# Reading a nanobody's interface on a thiamine-binding protein domain, one substitution at a time

## The two sequences

We have two chains. The first is the target, a thiamine-binding protein domain-containing protein from Aerococcaceae, possibly one domain of a longer protein.

Target: MHCSIALQILPQYVDEKKLLEVVDKVIRYLESQVSPENITVSPFETTLQGDYDDLMALLKKAIQLAGEDGVEIFANVKVSYCEKGDVLTIEDKLSPYRD

The second is the binder, a nanobody, which meets its target through three loops, CDR1, CDR2 and CDR3.

Starting binder: QVQLQESGGGLVQAGGSLRLSCAASGNVSAIFSIGWYRQAPGKERELVASIIMGFNLNYADSVKGRFTISRDNAKNTVYLQMNSLKPEDTAVYYCAAKTYYWSREERRFVKASEYWGQGTQVTVSS

The two are predicted to dock like this:
């Protein structure tokens, strides 16, 4: 598992009822795309974990889905990433003198 | 549980200003929306202004341009700055907070609780 993201979708210029409709729709989509252990939903944000490329593709689709029908979207995204391929490079993983 | 305590109400002449404060305590991290409602005699309680998901500001049409909602996260306090007050703004003003949780079974946010302050009277004389 290479990545986690925290996503907050903020539909703009809508009332609370419409905001919840948009956010519910996006979260239903995300839940359909990942196993339950890889998604956590809270009032402020949804956290996803998995492969970086998969999560970036999900992020793109989530924002586009939220913004369909012309709803303007502001999104806060936090990303935590670790590239395990770089850990496997010879010069980095076993070189105590590079510090 | 969330506790809400309002302050800042009073009597003011038309055209004047007041700032209301709402201090939130308890499980404040669960608050989905927090804001101000008002109720004039013989009228239903109506939304004045709210902050949704920490960022989205929402205002009643009747107060846009005159009232500003804001927050101070360090104090867990929400403010309502009321400028250019009119006699029709006379009401009891309530701070309210809503908490939600995501129901996997219902596949939506479900309101868990709604918390209200005691209310503060705002009276605008002509």
């Amino acid at each position: 598992m290479h990545c986690s993201i925290a996503l907050q979708i903020l539909p703009q210029y809508v009332d609370e009822k419409k905001l919840l409709e948009v956010v519910d729709k996006v979260i239903r989509y995300l839940e359909s795309q990942v196993s339950p252990e890889n998604i956590t939903v809270s009032p402020f944000e949804t956290t996803l974990q998995g492969d970086y490329d998969d999560l970036m593709a999900l992020l793109k689709k989530a924002i586009q889905l939220a913004g369909e029908d012309g709803v303007e979207i502001f999104a806060n995204v936090k990303v935590s990433y670790c590239e395990k391929g770089d850990v496997l490079t010879i010069e980095d993983k076993l070189s105590p003198y590079r510090d | 549980q969330v506790q809400l305590q309002e302050s800042g109400g009073g009597l003011v002449q038309a055209g004047g200003s007041l700032r209301l404060s709402c201090a939130a305590s308890g499980n404040v991290s669960a608050i989905f929306s927090i804001g101000w409602y008002r109720q004039a005699p013989g009228k239903e309680r109506e939304l004045v202004a709210s902050i949704i998901m920490g960022f989205n500001l929402n205002y009643a049409d009747s107060v846009k341009g005159r009232f500003t909602i804001s927050r101070d996260n360090a104090k867990n306090t929400v403010y309502l700055q009321m400028n250019s007050l009119k006699p029709e703004d006379t009401a009891v003003y309530y701070c309210a907070a809503k908490t939600y949780y995501w129901s996997r079974e219902e596949r939506r946010f479900v309101k868990a609780s709604e918390y209200w302050g005691q209310g503060t009277q705002v009276t605008v004389s002509s």

Residues are numbered sequentially along each chain, not by an antibody scheme. Every structure and binding effect discussed here is a computer prediction; none has been measured in a laboratory.

## The site

On the target, helix residues E16, L19, L20, V23, D24, I27, R28 and E31 form one side of the site. Strand residues such as Q8, L10, I39 and V41 join them, along with loop residues including P11, Q12, D15, P43 and F44. It is a greasy surface edged with charge, much of it negative.

In the starting model, the binder's CDR1 places F32 against target L20 and P43. CDR2 lays I52, M53, F55 and N56 over Q8, L10, E16 and L19. CDR3 does the most: K98 and Y100 engage E16, W102 and F109 cover the greasy helix face, R104 pairs with E31, and R107 lies by R28.

Each variant below is compared with the parent, the best design so far. At each one, try guessing the outcome before reading on.

## S33Y with W102H

Two substitutions come together. In the parent, S33 in CDR1 only grazes target E16, while W102 in CDR3 covers D24, I27, R28, E31 and V41 and hydrogen-bonds to E31. The pair is predicted to diminish binding greatly, and the parent stays. The model settles on no clear placement for either new residue. Histidine is smaller and more polar than tryptophan, which may cost greasy contact, but the pair cannot tell us which change matters.

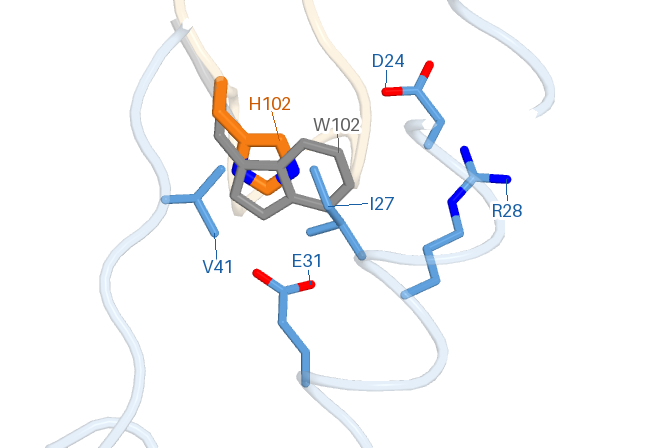
W102H in close-up, with the old side chain in gray, the new one in orange and target residues D24, I27, R28, E31 and V41 in blue. Here and below, any dashes link polar atoms that lie close in one sampled model; the text counts only contacts that most of the models share.

## R107K

R107 sits in CDR3 beside target R28. Its backbone hydrogen-bonds to R28 and its side chain rests there too, although the two positive charges should repel. This substitution is expected to leave affinity about where it was, so the parent is kept. K107 retains both the backbone bond and the side-chain contact. Lysine is also positive, so little has changed chemically.

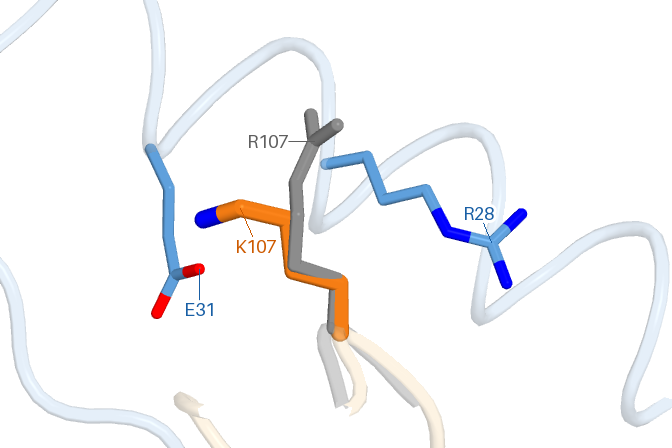
R107K in close-up, with target residues R28 and E31.

## R104F

In the parent, CDR3 residue R104 forms a salt bridge with target E31, and its side chain hydrogen-bonds to the backbone of I39. With phenylalanine here, the variant is expected to reduce affinity, and the parent is unchanged. F104 merely brushes E31, though the binder's R108 now leans on D24. The likely reason is that phenylalanine carries no charge to pair with E31 and no polar group to replace the lost hydrogen bond.

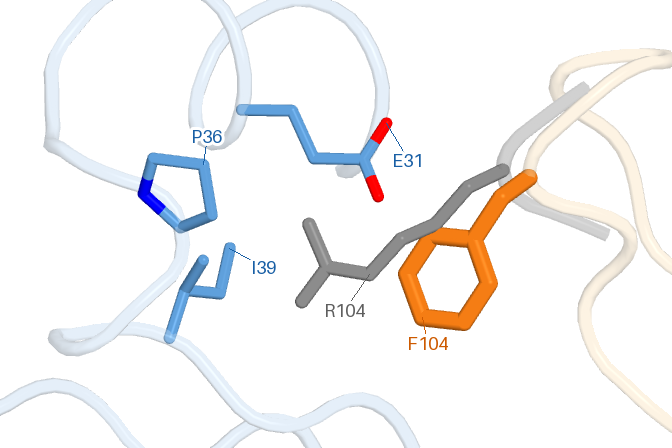
R104F in close-up, with target residues E31, P36 and I39.

## N56V

N56 lies in CDR2, between target L10 and L19. Its side chain also hydrogen-bonds to Q12 and to the backbone of P11. Valine can make neither bond. Even so, the variant is predicted to boost binding, and it becomes the new parent. V56 keeps its contacts with L10 and L19, while elsewhere R104 loses its salt bridge with E31. Valine probably suits these two leucines better than a polar asparagine does, enough to outweigh the lost bonds.

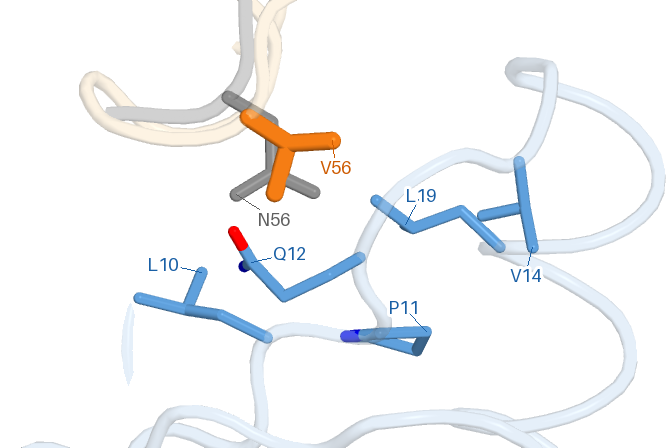
N56V in close-up, with target residues L10, P11, Q12, V14 and L19.

## W102Y with R104V

In the new parent, W102 still covers D24, I27, E31 and V41 and bonds to E31, while R104 keeps its side-chain hydrogen bond to the backbone of I39. Both change here, and the double variant is predicted to diminish binding by a wide margin. The parent holds. Neither new residue gets a reliable position in the model. Tyrosine is smaller than tryptophan and valine cannot hydrogen-bond through its side chain, so either could contribute; the pair does not separate them.

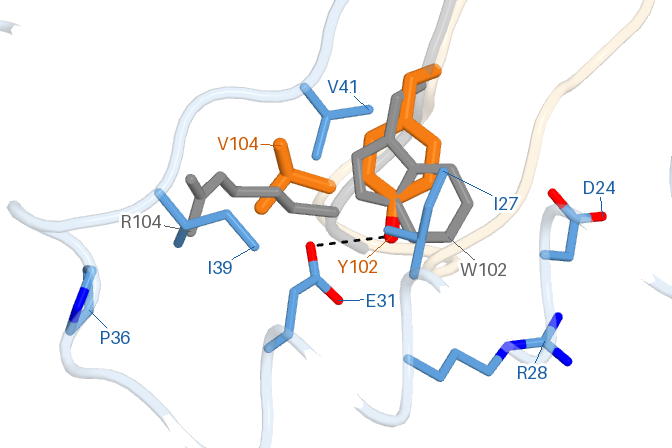
W102Y and R104V in close-up, with target residues D24, I27, R28, E31, P36, I39 and V41.

## R108D

R108, also in CDR3, only skims target D24 and R28. The substitution reverses its charge. A large loss of affinity is expected, and the parent stays in place. The model gives D108 no dependable pose, so there are no new contacts to read. One plausible cause is repulsion between the new negative charge and D24, though R28 nearby could pull the other way.

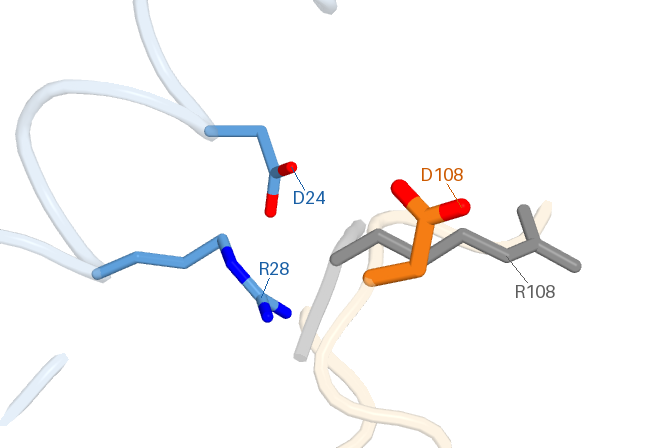
R108D in close-up, with target residues D24 and R28.

## S29N with R104K

S29 in CDR1 lightly touches target F44, and R104 hydrogen-bonds to the backbone of I39. With both replaced, binding is predicted to be about level with the parent, which is retained. N29 touches F44 as lightly as serine did, and K104 holds no lasting contact. Lysine does preserve the positive charge near E31, which may be why losing the bond to I39 costs so little.

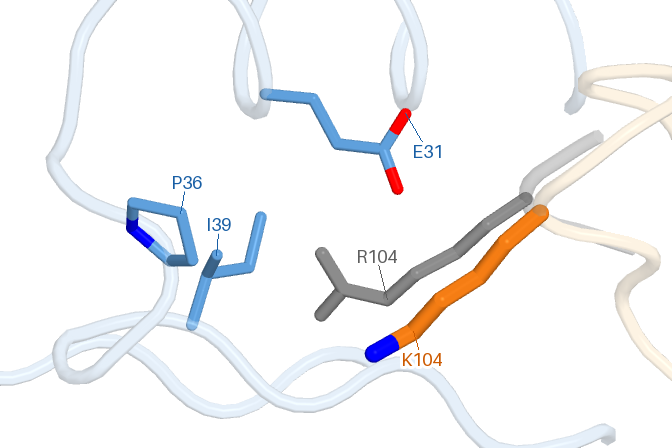
R104K in close-up, with target residues E31, P36 and I39.

## R107H

Back to position 107, where arginine's backbone bonds to R28 and its side chain lies against the same residue. Histidine is smaller and usually less charged. The variant is expected to match the parent's affinity closely, so nothing is carried forward. H107 keeps both contacts with R28. In CDR2, F55 gains contact with Q8 as M53 loses it. The backbone bond does not depend on arginine's side chain, which may explain the tolerance.

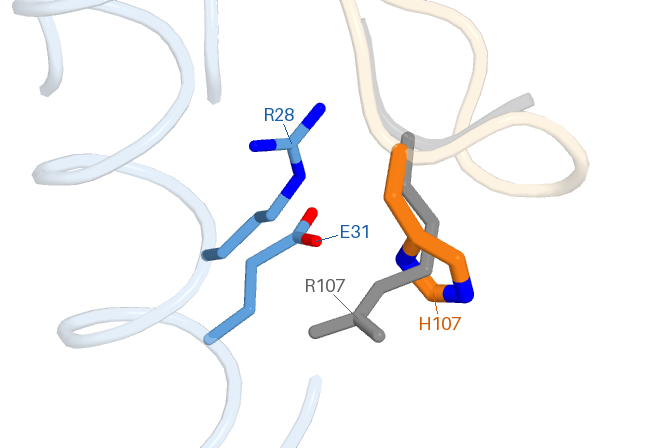
R107H in close-up, with target residues R28 and E31.

## F109Q

F109 in CDR3 is buried against target L20, V23, I27, V41, S42 and P43, and its backbone hydrogen-bonds to D24. Glutamine puts a polar side chain in that greasy setting. Binding is predicted to diminish severely, and the parent remains. Q109 has no trustworthy placement in the model. The probable reason is simple: a polar amide is a poor match for so many nonpolar neighbors.

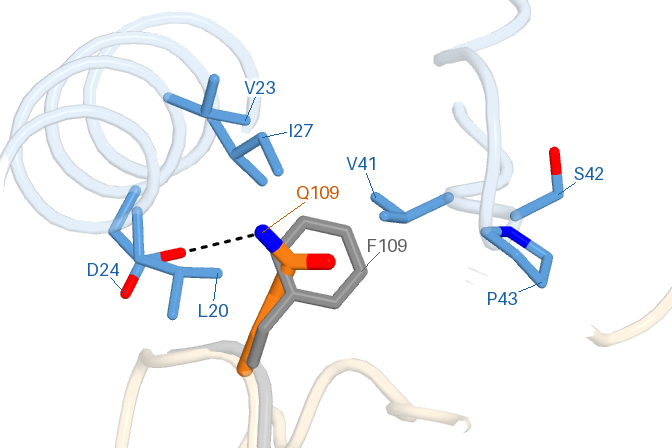
F109Q in close-up, with target residues L20, V23, D24, I27, V41, S42 and P43.

## I31D

I31, in CDR1, makes only slight contact with target F44. Aspartate brings a negative charge to that edge. The variant is expected to reduce affinity, leaving the parent as it was. D31 still touches F44 lightly; F55 gains contact with Q8, while N58 loses its contact with D15. A charged group beside an aromatic ring is probably less welcome than a greasy one.

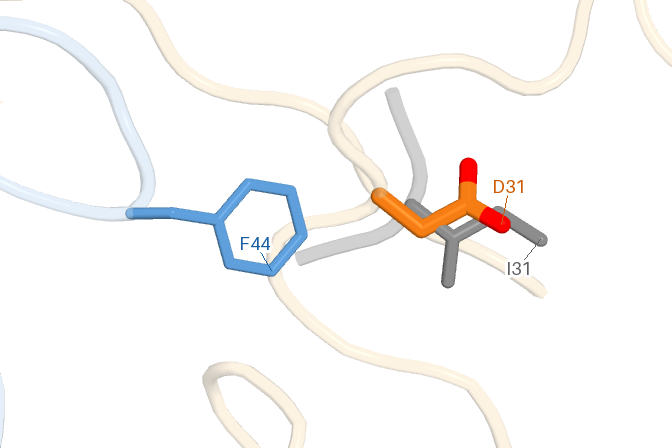
I31D in close-up, with target residue F44.

## R107W

Position 107 again, now with a large aromatic in place of arginine, whose contacts are all with R28. The variant is predicted to diminish binding heavily, so the parent is kept. On paper, the contacts look richer: W107 keeps the backbone bond and the contact with R28 and adds E31, while R104 regains its salt bridge with E31. These contacts do not explain the loss.

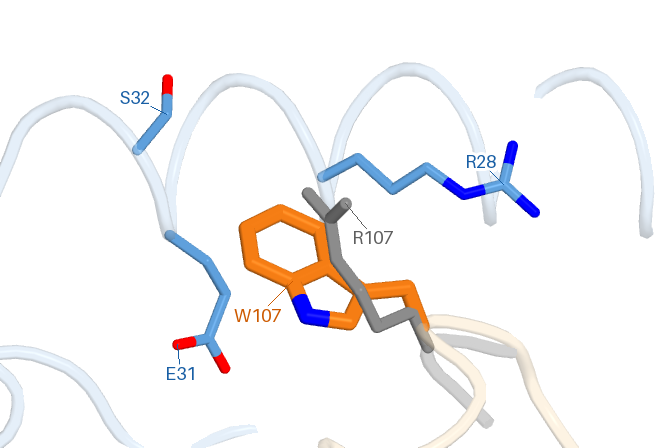
R107W in close-up, with target residues R28, E31 and S32.

## R104H with R108Y

R104 offers its side-chain hydrogen bond to the backbone of I39, and R108 skims D24 and R28. Replacing both is expected to reduce affinity sharply, and the parent stands. Neither H104 nor Y108 is placed with any certainty. The pair gives up positive charge near the acidic D24 and E31, a possible cause, but the two effects cannot be divided.

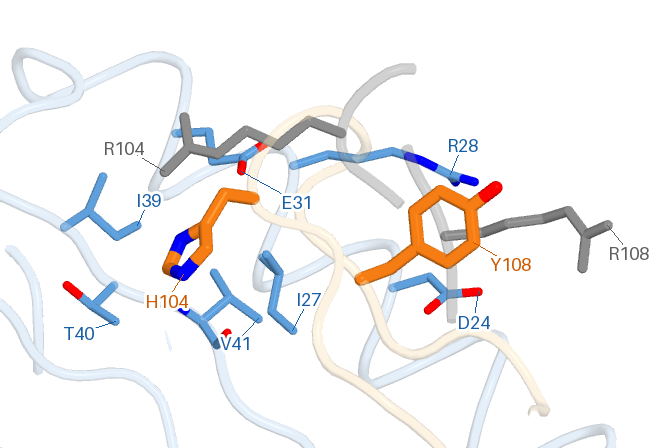
R104H and R108Y in close-up, laid onto the earlier design's pose, with target residues D24, I27, R28, E31, I39, T40 and V41.

## N58D with Y100G

N58 in CDR2 rests against target D15. Y100 in CDR3 hydrogen-bonds to E16 and packs against E16 and L20. With both changed, binding is predicted to fall a long way, and the parent stays. The model finds no firm position for either replacement. Glycine has no side chain to reach E16 or L20, and aspartate puts a negative charge near D15; either might contribute.

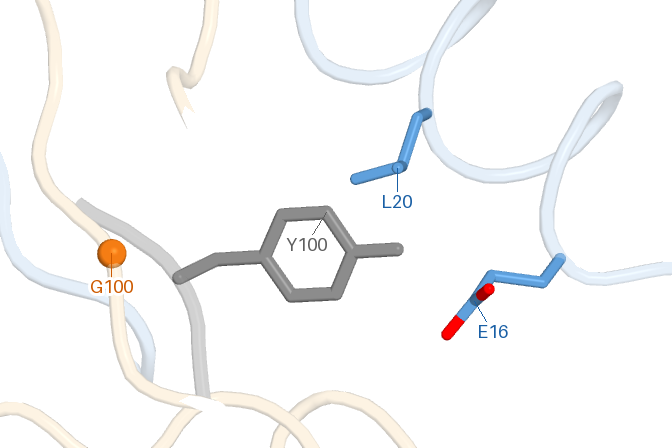
Y100G in close-up, with target residues E16 and L20.

## S33R

In this parent, S33 hydrogen-bonds to target E16. Arginine is longer and positively charged. The variant is expected to reduce affinity, and the parent is retained. R33 does form a salt bridge with E16, and R104 regains its own with E31. Yet M53 loses Q8 and F44, and N58 loses D15. The bulkier side chain may disturb CDR2, at a cost the added charge pairing does not repay.

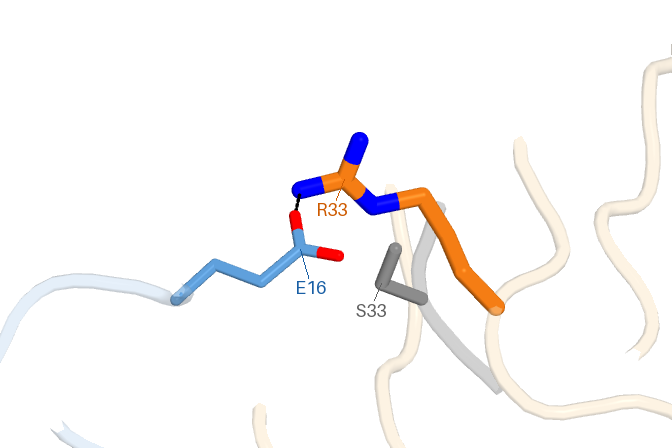
S33R in close-up, with target residue E16.

## F55Y

F55 sits in CDR2 against target L10. Tyrosine is the same ring with a hydroxyl added. Predicted binding is essentially unchanged, and the parent carries on. Y55 touches Q8 as well as L10, and R104 again pairs with E31. Keeping the aromatic ring on L10 probably accounts for the small effect.

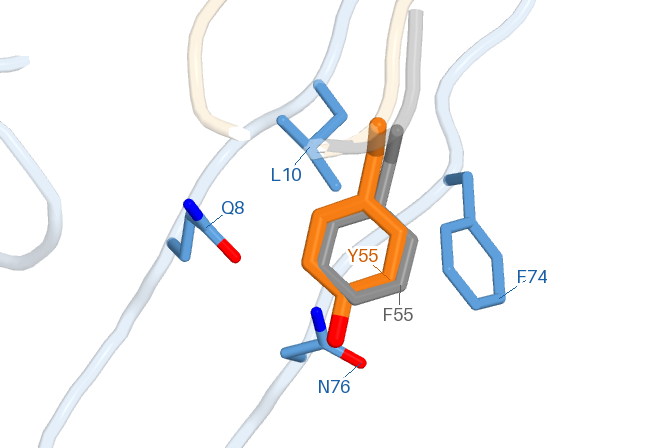
F55Y in close-up, with target residues Q8, L10, F74 and N76.

## F55E with S113E

Position 55 changes again, this time from aromatic to acidic, alongside S113 in CDR3, which has no lasting contact with the target. The double variant is predicted to boost binding and becomes the parent. E55 still lies against L10, and E113 makes no steady contact, just like the serine before it. The contacts do not explain the gain, and neither substitution can claim it alone.

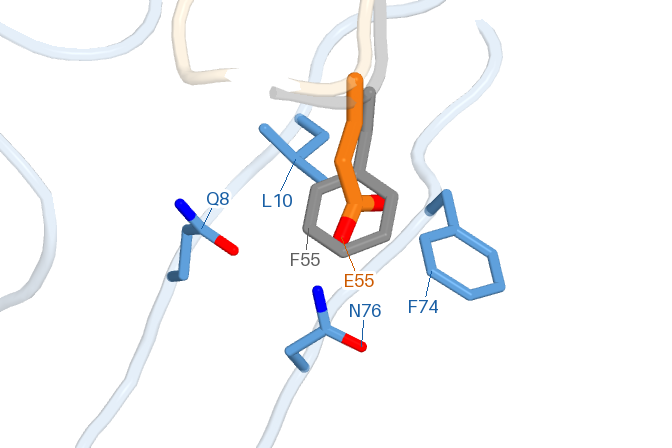
F55E in close-up, with target residues Q8, L10, F74 and N76.

## F109L

F109 still fills the greasy patch formed by L20, V23, I27, V41, S42 and P43, with its backbone bonded to D24. Leucine is nonpolar too, but smaller and without a ring. This variant is expected to enhance affinity, and it replaces the parent. L109 keeps L20, V23, P43 and the backbone bond, but gives up I27, V41 and S42, while F32 gains F44. Leucine likely preserves enough greasy contact here without needing an aromatic ring.

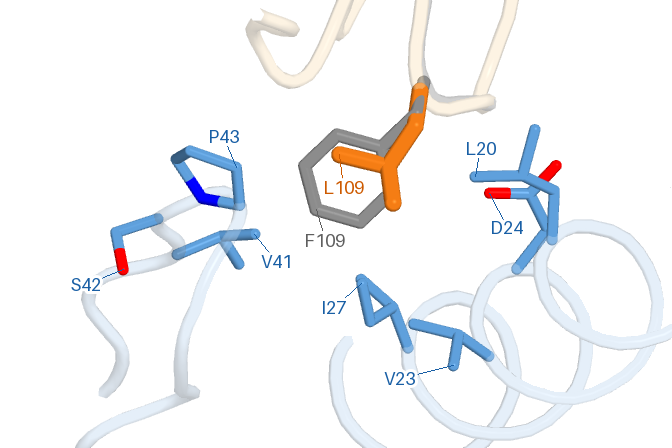
F109L in close-up, with target residues L20, V23, D24, I27, V41, S42 and P43.

## The best design

That last variant is the overall best. It carries N56V, F55E, S113E and F109L, and its binding is predicted to be far stronger than the starting design's.

Final binder: QVQLQESGGGLVQAGGSLRLSCAASGNVSAIFSIGWYRQAPGKERELVASIIMGEVLNYADSVKGRFTISRDNAKNTVYLQMNSLKPEDTAVYYCAAKTYYWSREERRLVKAEEYWGQGTQVTVSS

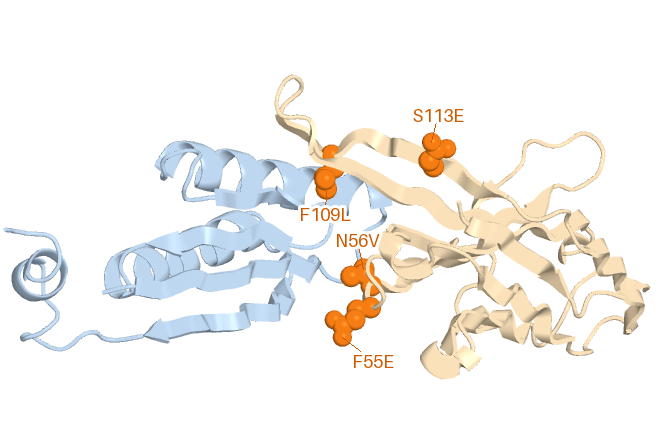
The whole final complex, with the target in pale blue, the binder in pale orange and the side chains that differ from the start as orange spheres.

## What this target wants from a binder

The predictions favor a greasy center. Position 109 needs a nonpolar side chain: leucine does better than phenylalanine, and glutamine does badly. Position 56 favors valine between L10 and L19, even at the price of hydrogen bonds. W102 covers the helix face and bonds to E31; both variants that replace it fare much worse, though always with a second change.

Around that center, polarity and charge matter. K98 pairs with E16 and Y100 bonds to it, so both look worth keeping, although K98 is never tested and Y100 only in a pair. At 104, a positive side chain seems the safest choice: lysine is tolerated alongside S29N, while phenylalanine alone is worse.

Position 107 accepts arginine, lysine or histidine, but not tryptophan. Position 55 tolerates tyrosine, and glutamate appears there in a better pair, its own share unknown.

The predictions advise against aspartate at 31 or 108, arginine at 33 and a polar side chain at 109. They also carry a caution: a new salt bridge or a longer list of contacts does not guarantee stronger predicted binding.